Q: The target is a CBM-cenC domain-containing protein from unclassified Bacteroidota.

Target sequence: MKRLLFFIAPAIMLYACSNSTQSPAADGNTADETSQINENQMVIETDMENVASLPSYWINHSAVVKMEAVQAKSGQHSSKLDTEKLYSLTFRETFSNINAKLPKRVVVNGWYYFAEPNEKAGMVMDINENNVSYIWKAYNFASVDPTMNQWNEFTAYFTIDKPIKPEHQIKLFASGNGKVVYLDDFKITFEY

Starting minibinder: MSDWERDLARGNVRLSFRKLLRARRNGASEEEEFEFREAVSQALSVGVSVDEIISIVEEVRSE

Backbone model:
């Protein structure tokens, strides 16, 4: 039993690298979400209200719930984390599909609500090469002593300090350490 | 990498493997297998060792 786990972990890594489970993608559609671009930056944001109409680079729609006991930061929906939903509504895209340039920094602004004490929840940037994590960085929500049972704003600054390629894929998501956390109003800024 | 970043990544390995074991008992686990592989890849990227990952997996199995 324990020895089987040794062999499974390395095999799982190789399987993930070789068997791309891509979201195809790419649809470039008009959505209510507005992206903004100039020569130095591109902005992508969501208020999480109409997830079925979001561009295809927003994945993990099942993380978004209609709020009942806690009022959403905006509208009626937010992303809820718990022991079963480990990751929020997630931005996922290949860099070449975002912009012809490669970004130097990614800035994520948004809001979180701690329904219980949480010292380990944060916002994650994970850049992958062939479905293997290449650059992984996180911002700790608790680093600024947030107030429980209210919405707290965060801004996470992710400097890209290793070479990246147009075919690399970026993921941006919150992770909650298995405790209840709500997230809303994500704004992603790619700086070139 | 900070100790906090490694702690978050270790937690995701633990939680994803716990979900995976439940899914395997129920007979359909493809999404949970992929989620676990991603969590392991991220943990390795942030400096969690293979031995630590194996220890986490063994702890979860004995729950």
């Amino acid at each position: 039993m324990k020895r089987l786990l040794f062999f499974i972990a390395p095999a799982i890594m190789l399987y993930a690298c070789s068997n791309s489970t891509q979201s195809p993608a790419a649809d470039g559609n008009t959505a209510d979400e507005t992206s903004q671009i100039n020569e130095n930056q591109m902005v992508i944001e969501t208020d999480m209200e109409n997830v079925a109409s979001l561009p295809s680079y927003w994945i993990n729609h099942s993380a978004v719930v209609k709020m009942e006991a806690v009022q959403a930061k905006s509208g009626q929906h937010s992303s809820k984390l718990d022991t079963e939903k480990l990751y929020s509504l997630t931005f996922r895209e290949t860099f070449s599909n975002i912009n012809a340039k490669l970004p130097k920094r990614v800035v994520v602004n948004g809001w979180y609500y701690f329904a219980e004490p949480n010292e380990k929840a944060g916002m994650v940037m994970d850049i992958n090469e062939n479905n293997v994590s290449y650059i992984w960085k996180a911002y700790n929500f608790a680093s600024v002593d947030p107030t429980m049972n209210q919405w707290n704003e965060f801004t996470a600054y992710f400097t890209i300090d290793k070479p990246i390629k147009p075919e690399h894929q970026i993921k941006l998501f919150a992770s909650g350490n298995g405790k209840v956390v709500y997230l809303d109003d994500f704004k992603i800024t790619f700086e070139y | 990498m900070s100790d906090w970043e490694r702690d978050l990544a270790r937690g995701n390995v633990r939680l994803s493997f716990r979900k995976l074991l439940r899914a395997r008992r129920n007979g359909a686990s493809e999404e949970e297998e992929f989620e676990f592989r991603e969590a392991v890849s991220q943990a390795l990227s942030v400096g969690v060792s293979v031995d630590e990952i194996i220890s986490i997996v063994e702890e979860v199995r004995s729950e």

A: All structures and binding outcomes here are computed, and none has been checked by experiment.

Q: Could mutating the binder's Asn12 to Leu weaken the interaction?

A: Yes, it likely weakens it greatly. In helix 1, Asn12 lies against the target's Tyr87 and hydrogen-bonds to its Ser175. Leucine cannot make that bond, which may be why no reliable pose emerges. The starting design remains the template.

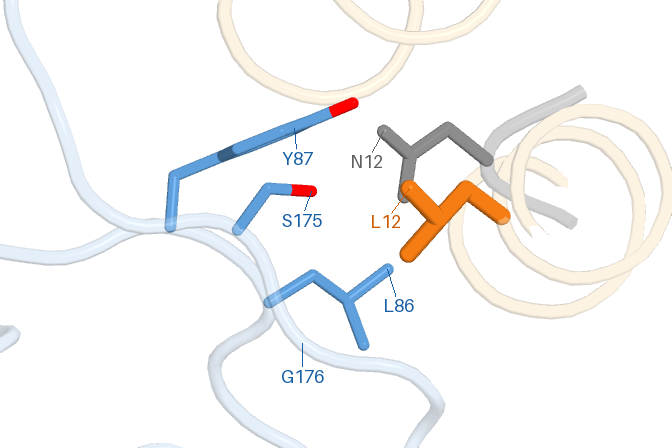
Asn12 to Leu near target Tyr87 and Ser175, with the old side chain gray, the new one orange and target residues blue. Dashes in these pictures mark polar contacts in a single prediction; a bond that most other predictions lack is treated as absent in the text.

Q: What happens to binding with Gln42 to Met plus Ser45 to Lys, both in helix 2?

A: It likely goes down. Met42 reaches the target's Phe173 but gives up glutamine's hydrogen bonds to Asp126 and Trp136. Lys45 trades a hydrogen bond with the target's Ser133 for one to the Tyr134 backbone, and approaches the like-charged Lys162. Either mutation could contribute.

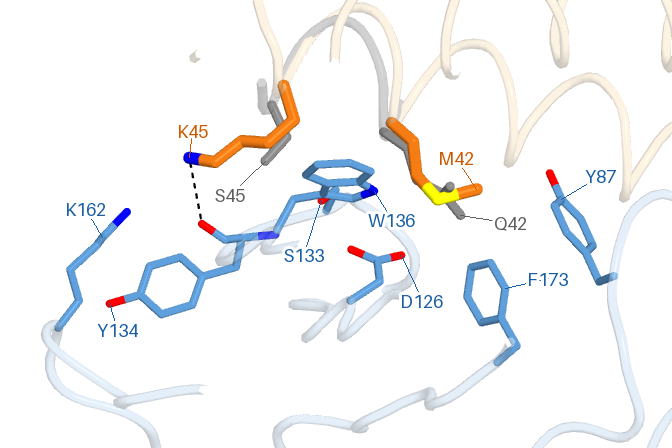
Gln42 to Met and Ser45 to Lys, with target Asp126, Ser133, Trp136 and Lys162.

Q: Does Leu8 to Met with Ser45 to Lys bind more tightly than the template?

A: No, predicted binding is much weaker. Leu8, in helix 1, normally rests on the target's Trp136 and Ser175. This candidate has no dependable pose, and the two effects cannot be separated.

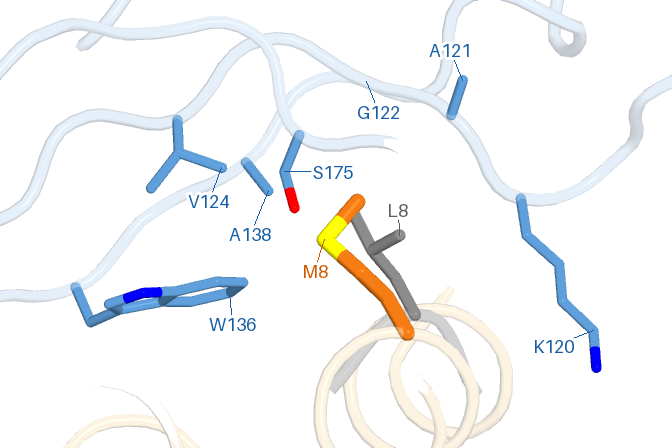
Leu8 to Met, with target Trp136 and Ser175.

Q: Would Ser45 to Lys alone give a firmer hold?

A: No, the expected hold is far looser, with no convincing pose. A small hydroxyl bonded to the target's Ser133 may suit this spot better than a long, positive side chain near its Lys162.

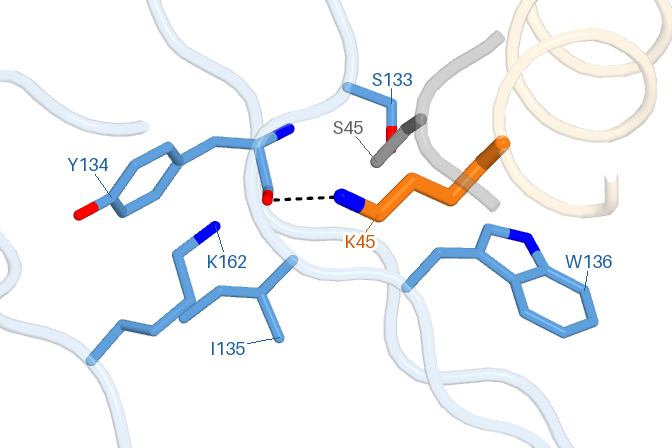
Ser45 to Lys, with target Ser133 and Lys162.

Q: Could Gln42 to Met alone weaken the interaction?

A: Yes, likely by a lot. Methionine touches the target's Trp136 and Phe173, but both hydrogen bonds and the Asp126 contact vanish, and the binder shifts. Those bonds may help position this template. The contacts don't explain why pairing it with Lys45 does less harm than either mutation alone.

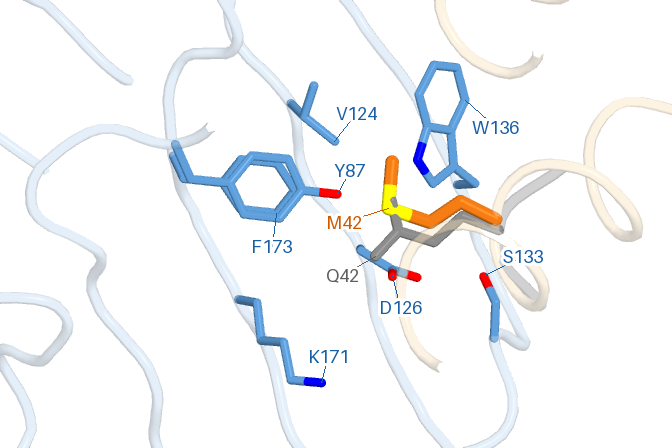
Gln42 to Met, with target Asp126, Trp136 and Phe173.

Q: What happens with Phe17 to Tyr plus Glu58 to Asp?

A: Binding likely stays put. These conservative mutations, in helices 1 and 3, make no lasting target contact before or after. The template is unchanged.

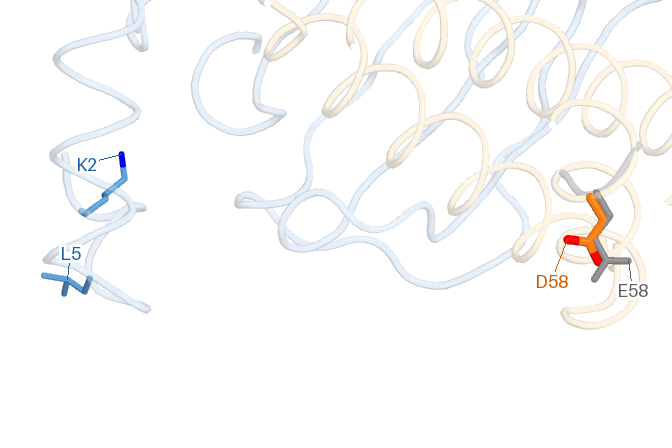
Glu58 to Asp, with target Lys2 and Leu5.

Q: Does Leu8 to Ile with Asn12 to Asp bind more tightly?

A: No, modelled binding is far weaker. The binder shifts: Ile8 leaves the target's Trp136 and Ser175 for Asn177, while Asp12 touches Leu86 and loses the Ser175 bond. Altered branching or the added charge could be responsible.

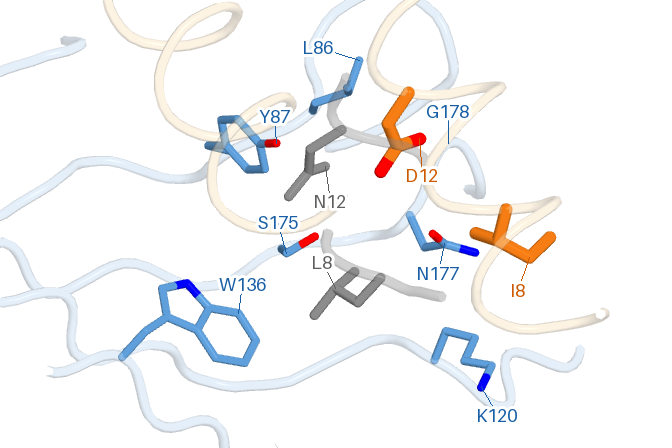
Leu8 to Ile and Asn12 to Asp, with target Leu86, Trp136, Ser175 and Asn177.

Q: With Ser41 to Asp, would the binder hold on more firmly?

A: No, much less firmly by prediction, and without a credible pose. Ser41, in helix 2, hydrogen-bonds to the backbone of the target's Ser133. Aspartate lacks serine's donor group and may also be repelled by the target's nearby Asp126.

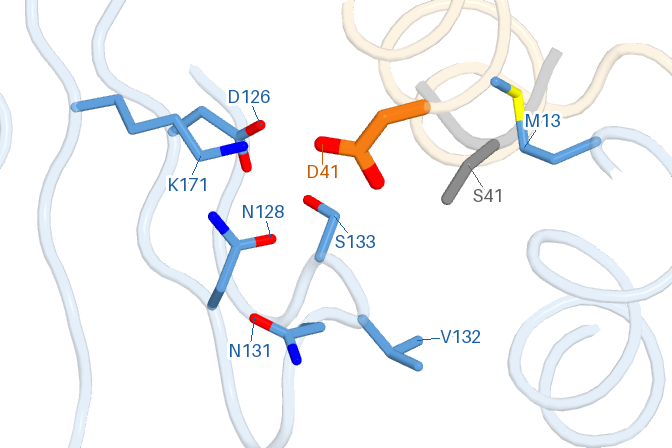
Ser41 to Asp, with target Asp126 and Ser133.

Q: Could Glu33 to Tyr with Arg61 to Leu weaken the interaction?

A: Yes, it likely weakens it sharply. Position 33 in helix 2 has no stable contact either way. In helix 3, Arg61 touches the target's Met1, whereas leucine only grazes its Leu4. The binder moves, pulling its Leu8 off the target's Trp136 and Ser175. The small local changes don't explain that move.

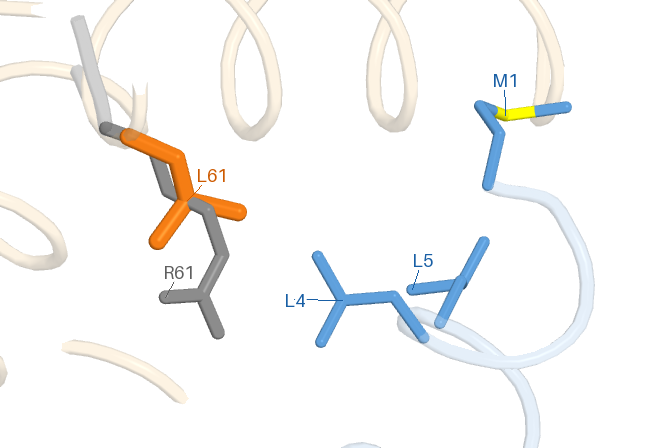
Arg61 to Leu, with target Met1 and Leu4.

Q: What happens with Glu5 to Asp plus Arg61 to Trp?

A: Binding likely drops steeply. In helix 1, the shorter Asp5 still touches the target's Trp136 but loses a hydrogen bond to the Ala138 backbone. Trp61 lies against the target's Arg3, Leu4 and Phe7 in a shifted pose. New contacts with this largely hydrophobic N-terminal stretch apparently don't compensate.

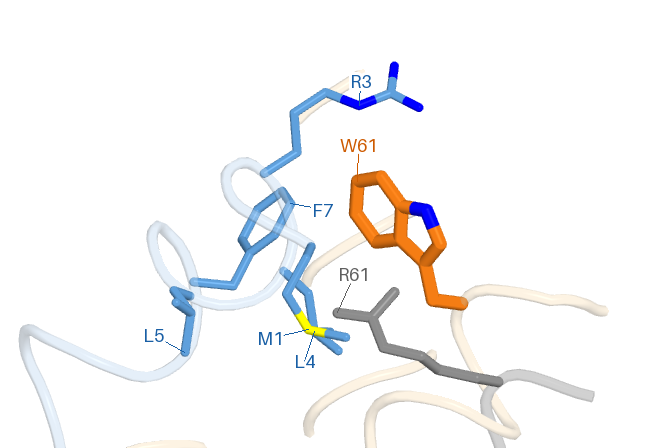
Arg61 to Trp, with target Arg3, Leu4 and Phe7.

Q: Does Leu8 to Phe with Gln42 to Met bind more tightly?

A: No, predicted binding is much weaker, and the pose is unresolved. Both original residues touch the target's Trp136. Phenylalanine might crowd it, but Met42 alone already does badly on this template.

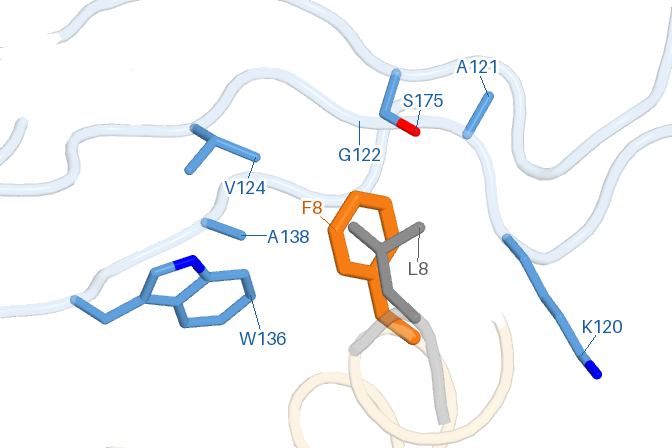
Leu8 to Phe, with target Trp136 and Ser175.

Q: Would Lys19 to Met with Arg37 to Tyr give a firmer hold?

A: No, a looser one is expected. In helix 1, Met19 still touches the target's Glu84 but loses lysine's bond to its backbone and the Leu86 contact. In helix 2, Tyr37 leaves the target's Ile12 for Met13 and the Asn131 backbone. The binder shifts, and neither mutation can be singled out.

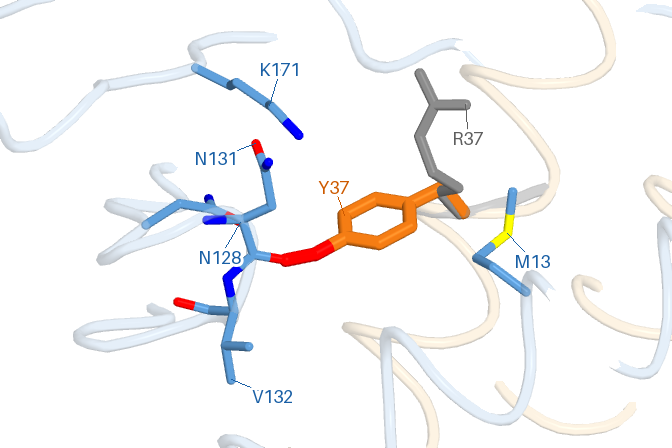
Arg37 to Tyr near target Met13 and Asn131, with the old binder laid onto the new pose.

Q: Could Ala9 to Leu weaken the interaction?

A: Unlikely; it should strengthen it. Alanine makes no steady contact from helix 1, while leucine reaches the target's Trp136, plausibly covering more of its ring. The binder's Asp7 also gains a salt bridge with the target's Lys120, although Glu5 and Gln42 lose their bonds to target Ala138 and Asp126, respectively. This candidate becomes the template.

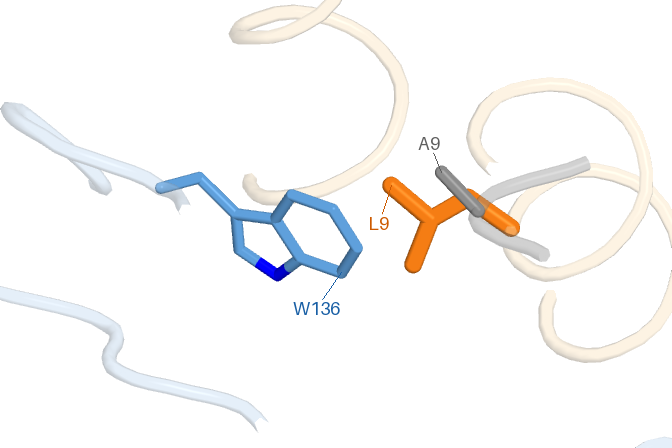
Ala9 to Leu, with target Trp136.

Q: What happens with Glu5 to Ile?

A: Binding likely stays about level. Isoleucine touches the target's Trp136 as glutamate does, though the binder's Leu8 slips off that ring. Glutamate's charge seems dispensable here, but the template keeps Glu5.

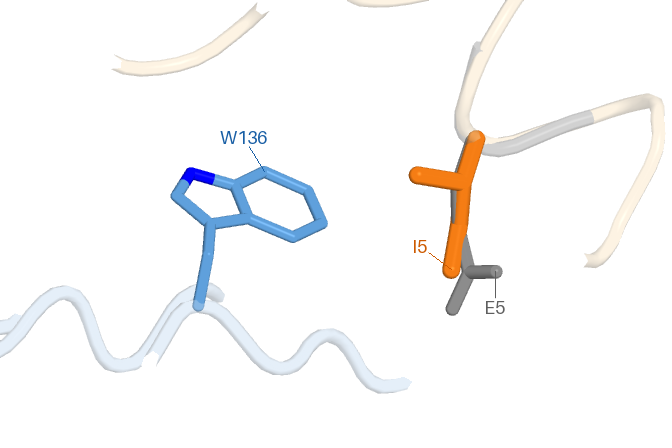
Glu5 to Ile beside target Trp136, with the old binder laid onto the new pose.

Q: Does Gly11 to Ile with Gln42 to Met bind more tightly?

A: Yes, it is predicted to. Ile11 gives helix 1 a new contact with the target's Asn177, and replacing glycine may steady the helix. Met42 loses the hydrogen bond to the target's Trp136 but nestles against Asp126, Trp136 and Phe173. With glutamine's Asp126 bond already gone, methionine perhaps costs less than before. Neither mutation is isolated on this background, and both enter the template.

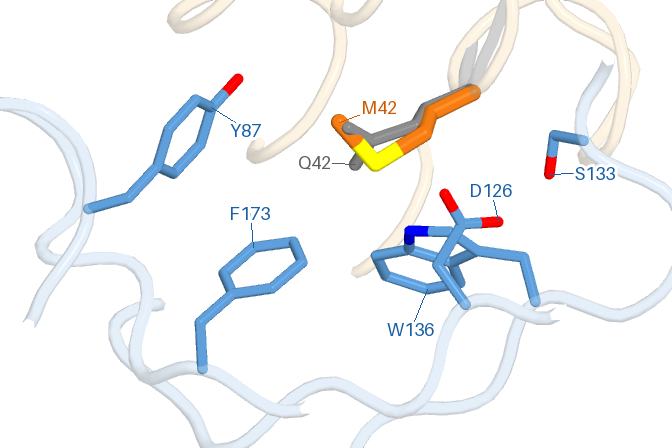
Gln42 to Met, with target Asp126, Trp136 and Phe173.

Q: With Trp4 to Leu, would the binder hold on more firmly?

A: No, the computed hold is far weaker, with no trustworthy pose. Early in helix 1, Trp4 spreads across the target's Lys120, Ala138, Tyr139 and Asn140. Leucine is probably too small to replace that broad ring.

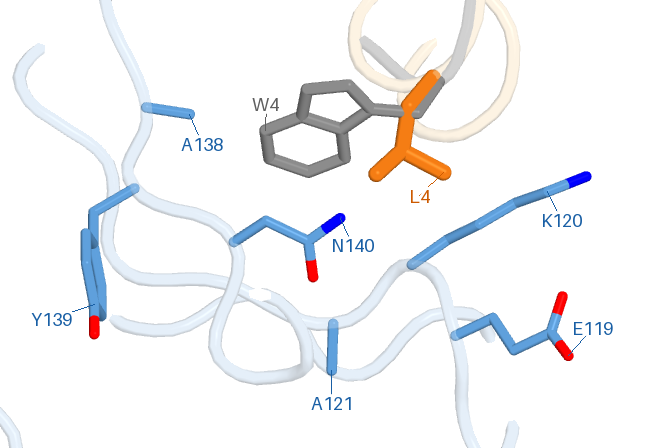
Trp4 to Leu near target Lys120, Ala138, Tyr139 and Asn140, with the candidate laid onto the template's pose.

Q: Could Asn12 to Tyr weaken the interaction?

A: Yes, likely by a wide margin. Tyrosine keeps the bond to the target's Ser175 and adds others to the backbone of Leu86, Gly176 and Asn177. Yet the binder's Leu8 loses target Ser175, and its Leu15 loses target Thr83. The ring may displace its neighbours, though the contacts don't fully explain so large a fall.

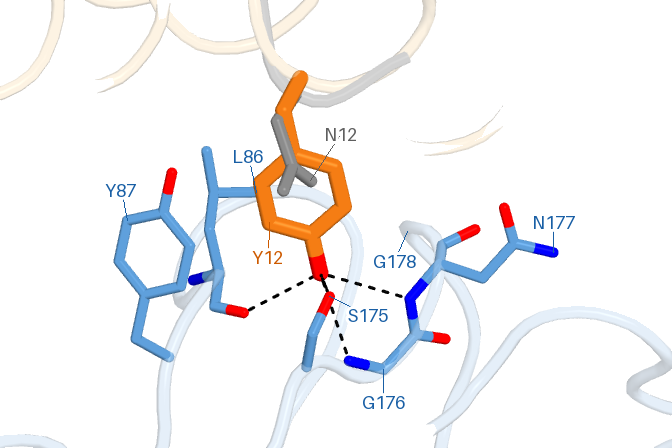
Asn12 to Tyr, with target Leu86, Ser175, Gly176 and Asn177.

Q: Which design comes out best overall?

A: The one carrying Ala9 to Leu, Gly11 to Ile and Gln42 to Met. Its modelled interface is confident, and its predicted binding is far better than the starting design's.

Final sequence: MSDWERDLLRINVRLSFRKLLRARRNGASEEEEFEFREAVSMALSVGVSVDEIISIVEEVRSE

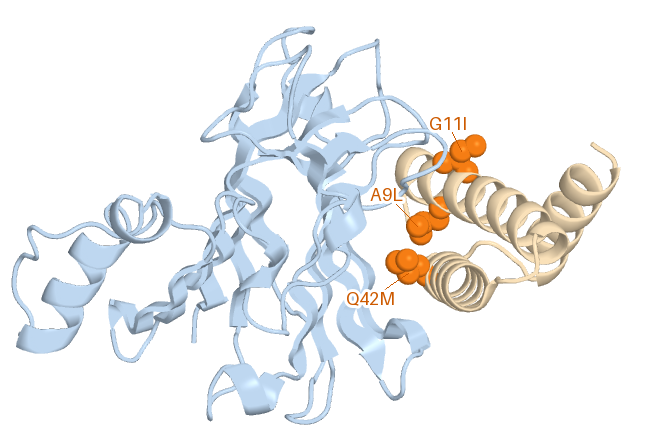
The final complex, with the target pale blue, the binder pale orange and mutated side chains as orange spheres.

Q: What does this target want from a binder?

A: The predictions favor hydrophobic cover on the target's Trp136, supplied by binder Leu9, Met42 and Val46, and a broad aromatic at binder position 4 against the target's Ala138 to Asn140. Binder Leu8 and Ile11 meet the target's Asn177, though Met42 is favored only alongside Leu9 and Ile11.

They also favor compact, neutral hydrogen-bonding side chains: binder Asn12 for the target's Ser175, and binder Ser41 and Ser45 for its Ser133. Binder Asp7, Arg22 and Glu38 form salt bridges with target Lys120, Glu84 and Lys171, respectively, though their individual worth is untested.

The predictions argue against shrinking Trp4, putting leucine or tyrosine at 12, or placing aspartate at 41 or lysine at 45. Mutations at Leu8 and Arg61 also fare poorly, but appear only in pairs. Extra contacts are no reliable gain when they shift the binder or displace existing ones.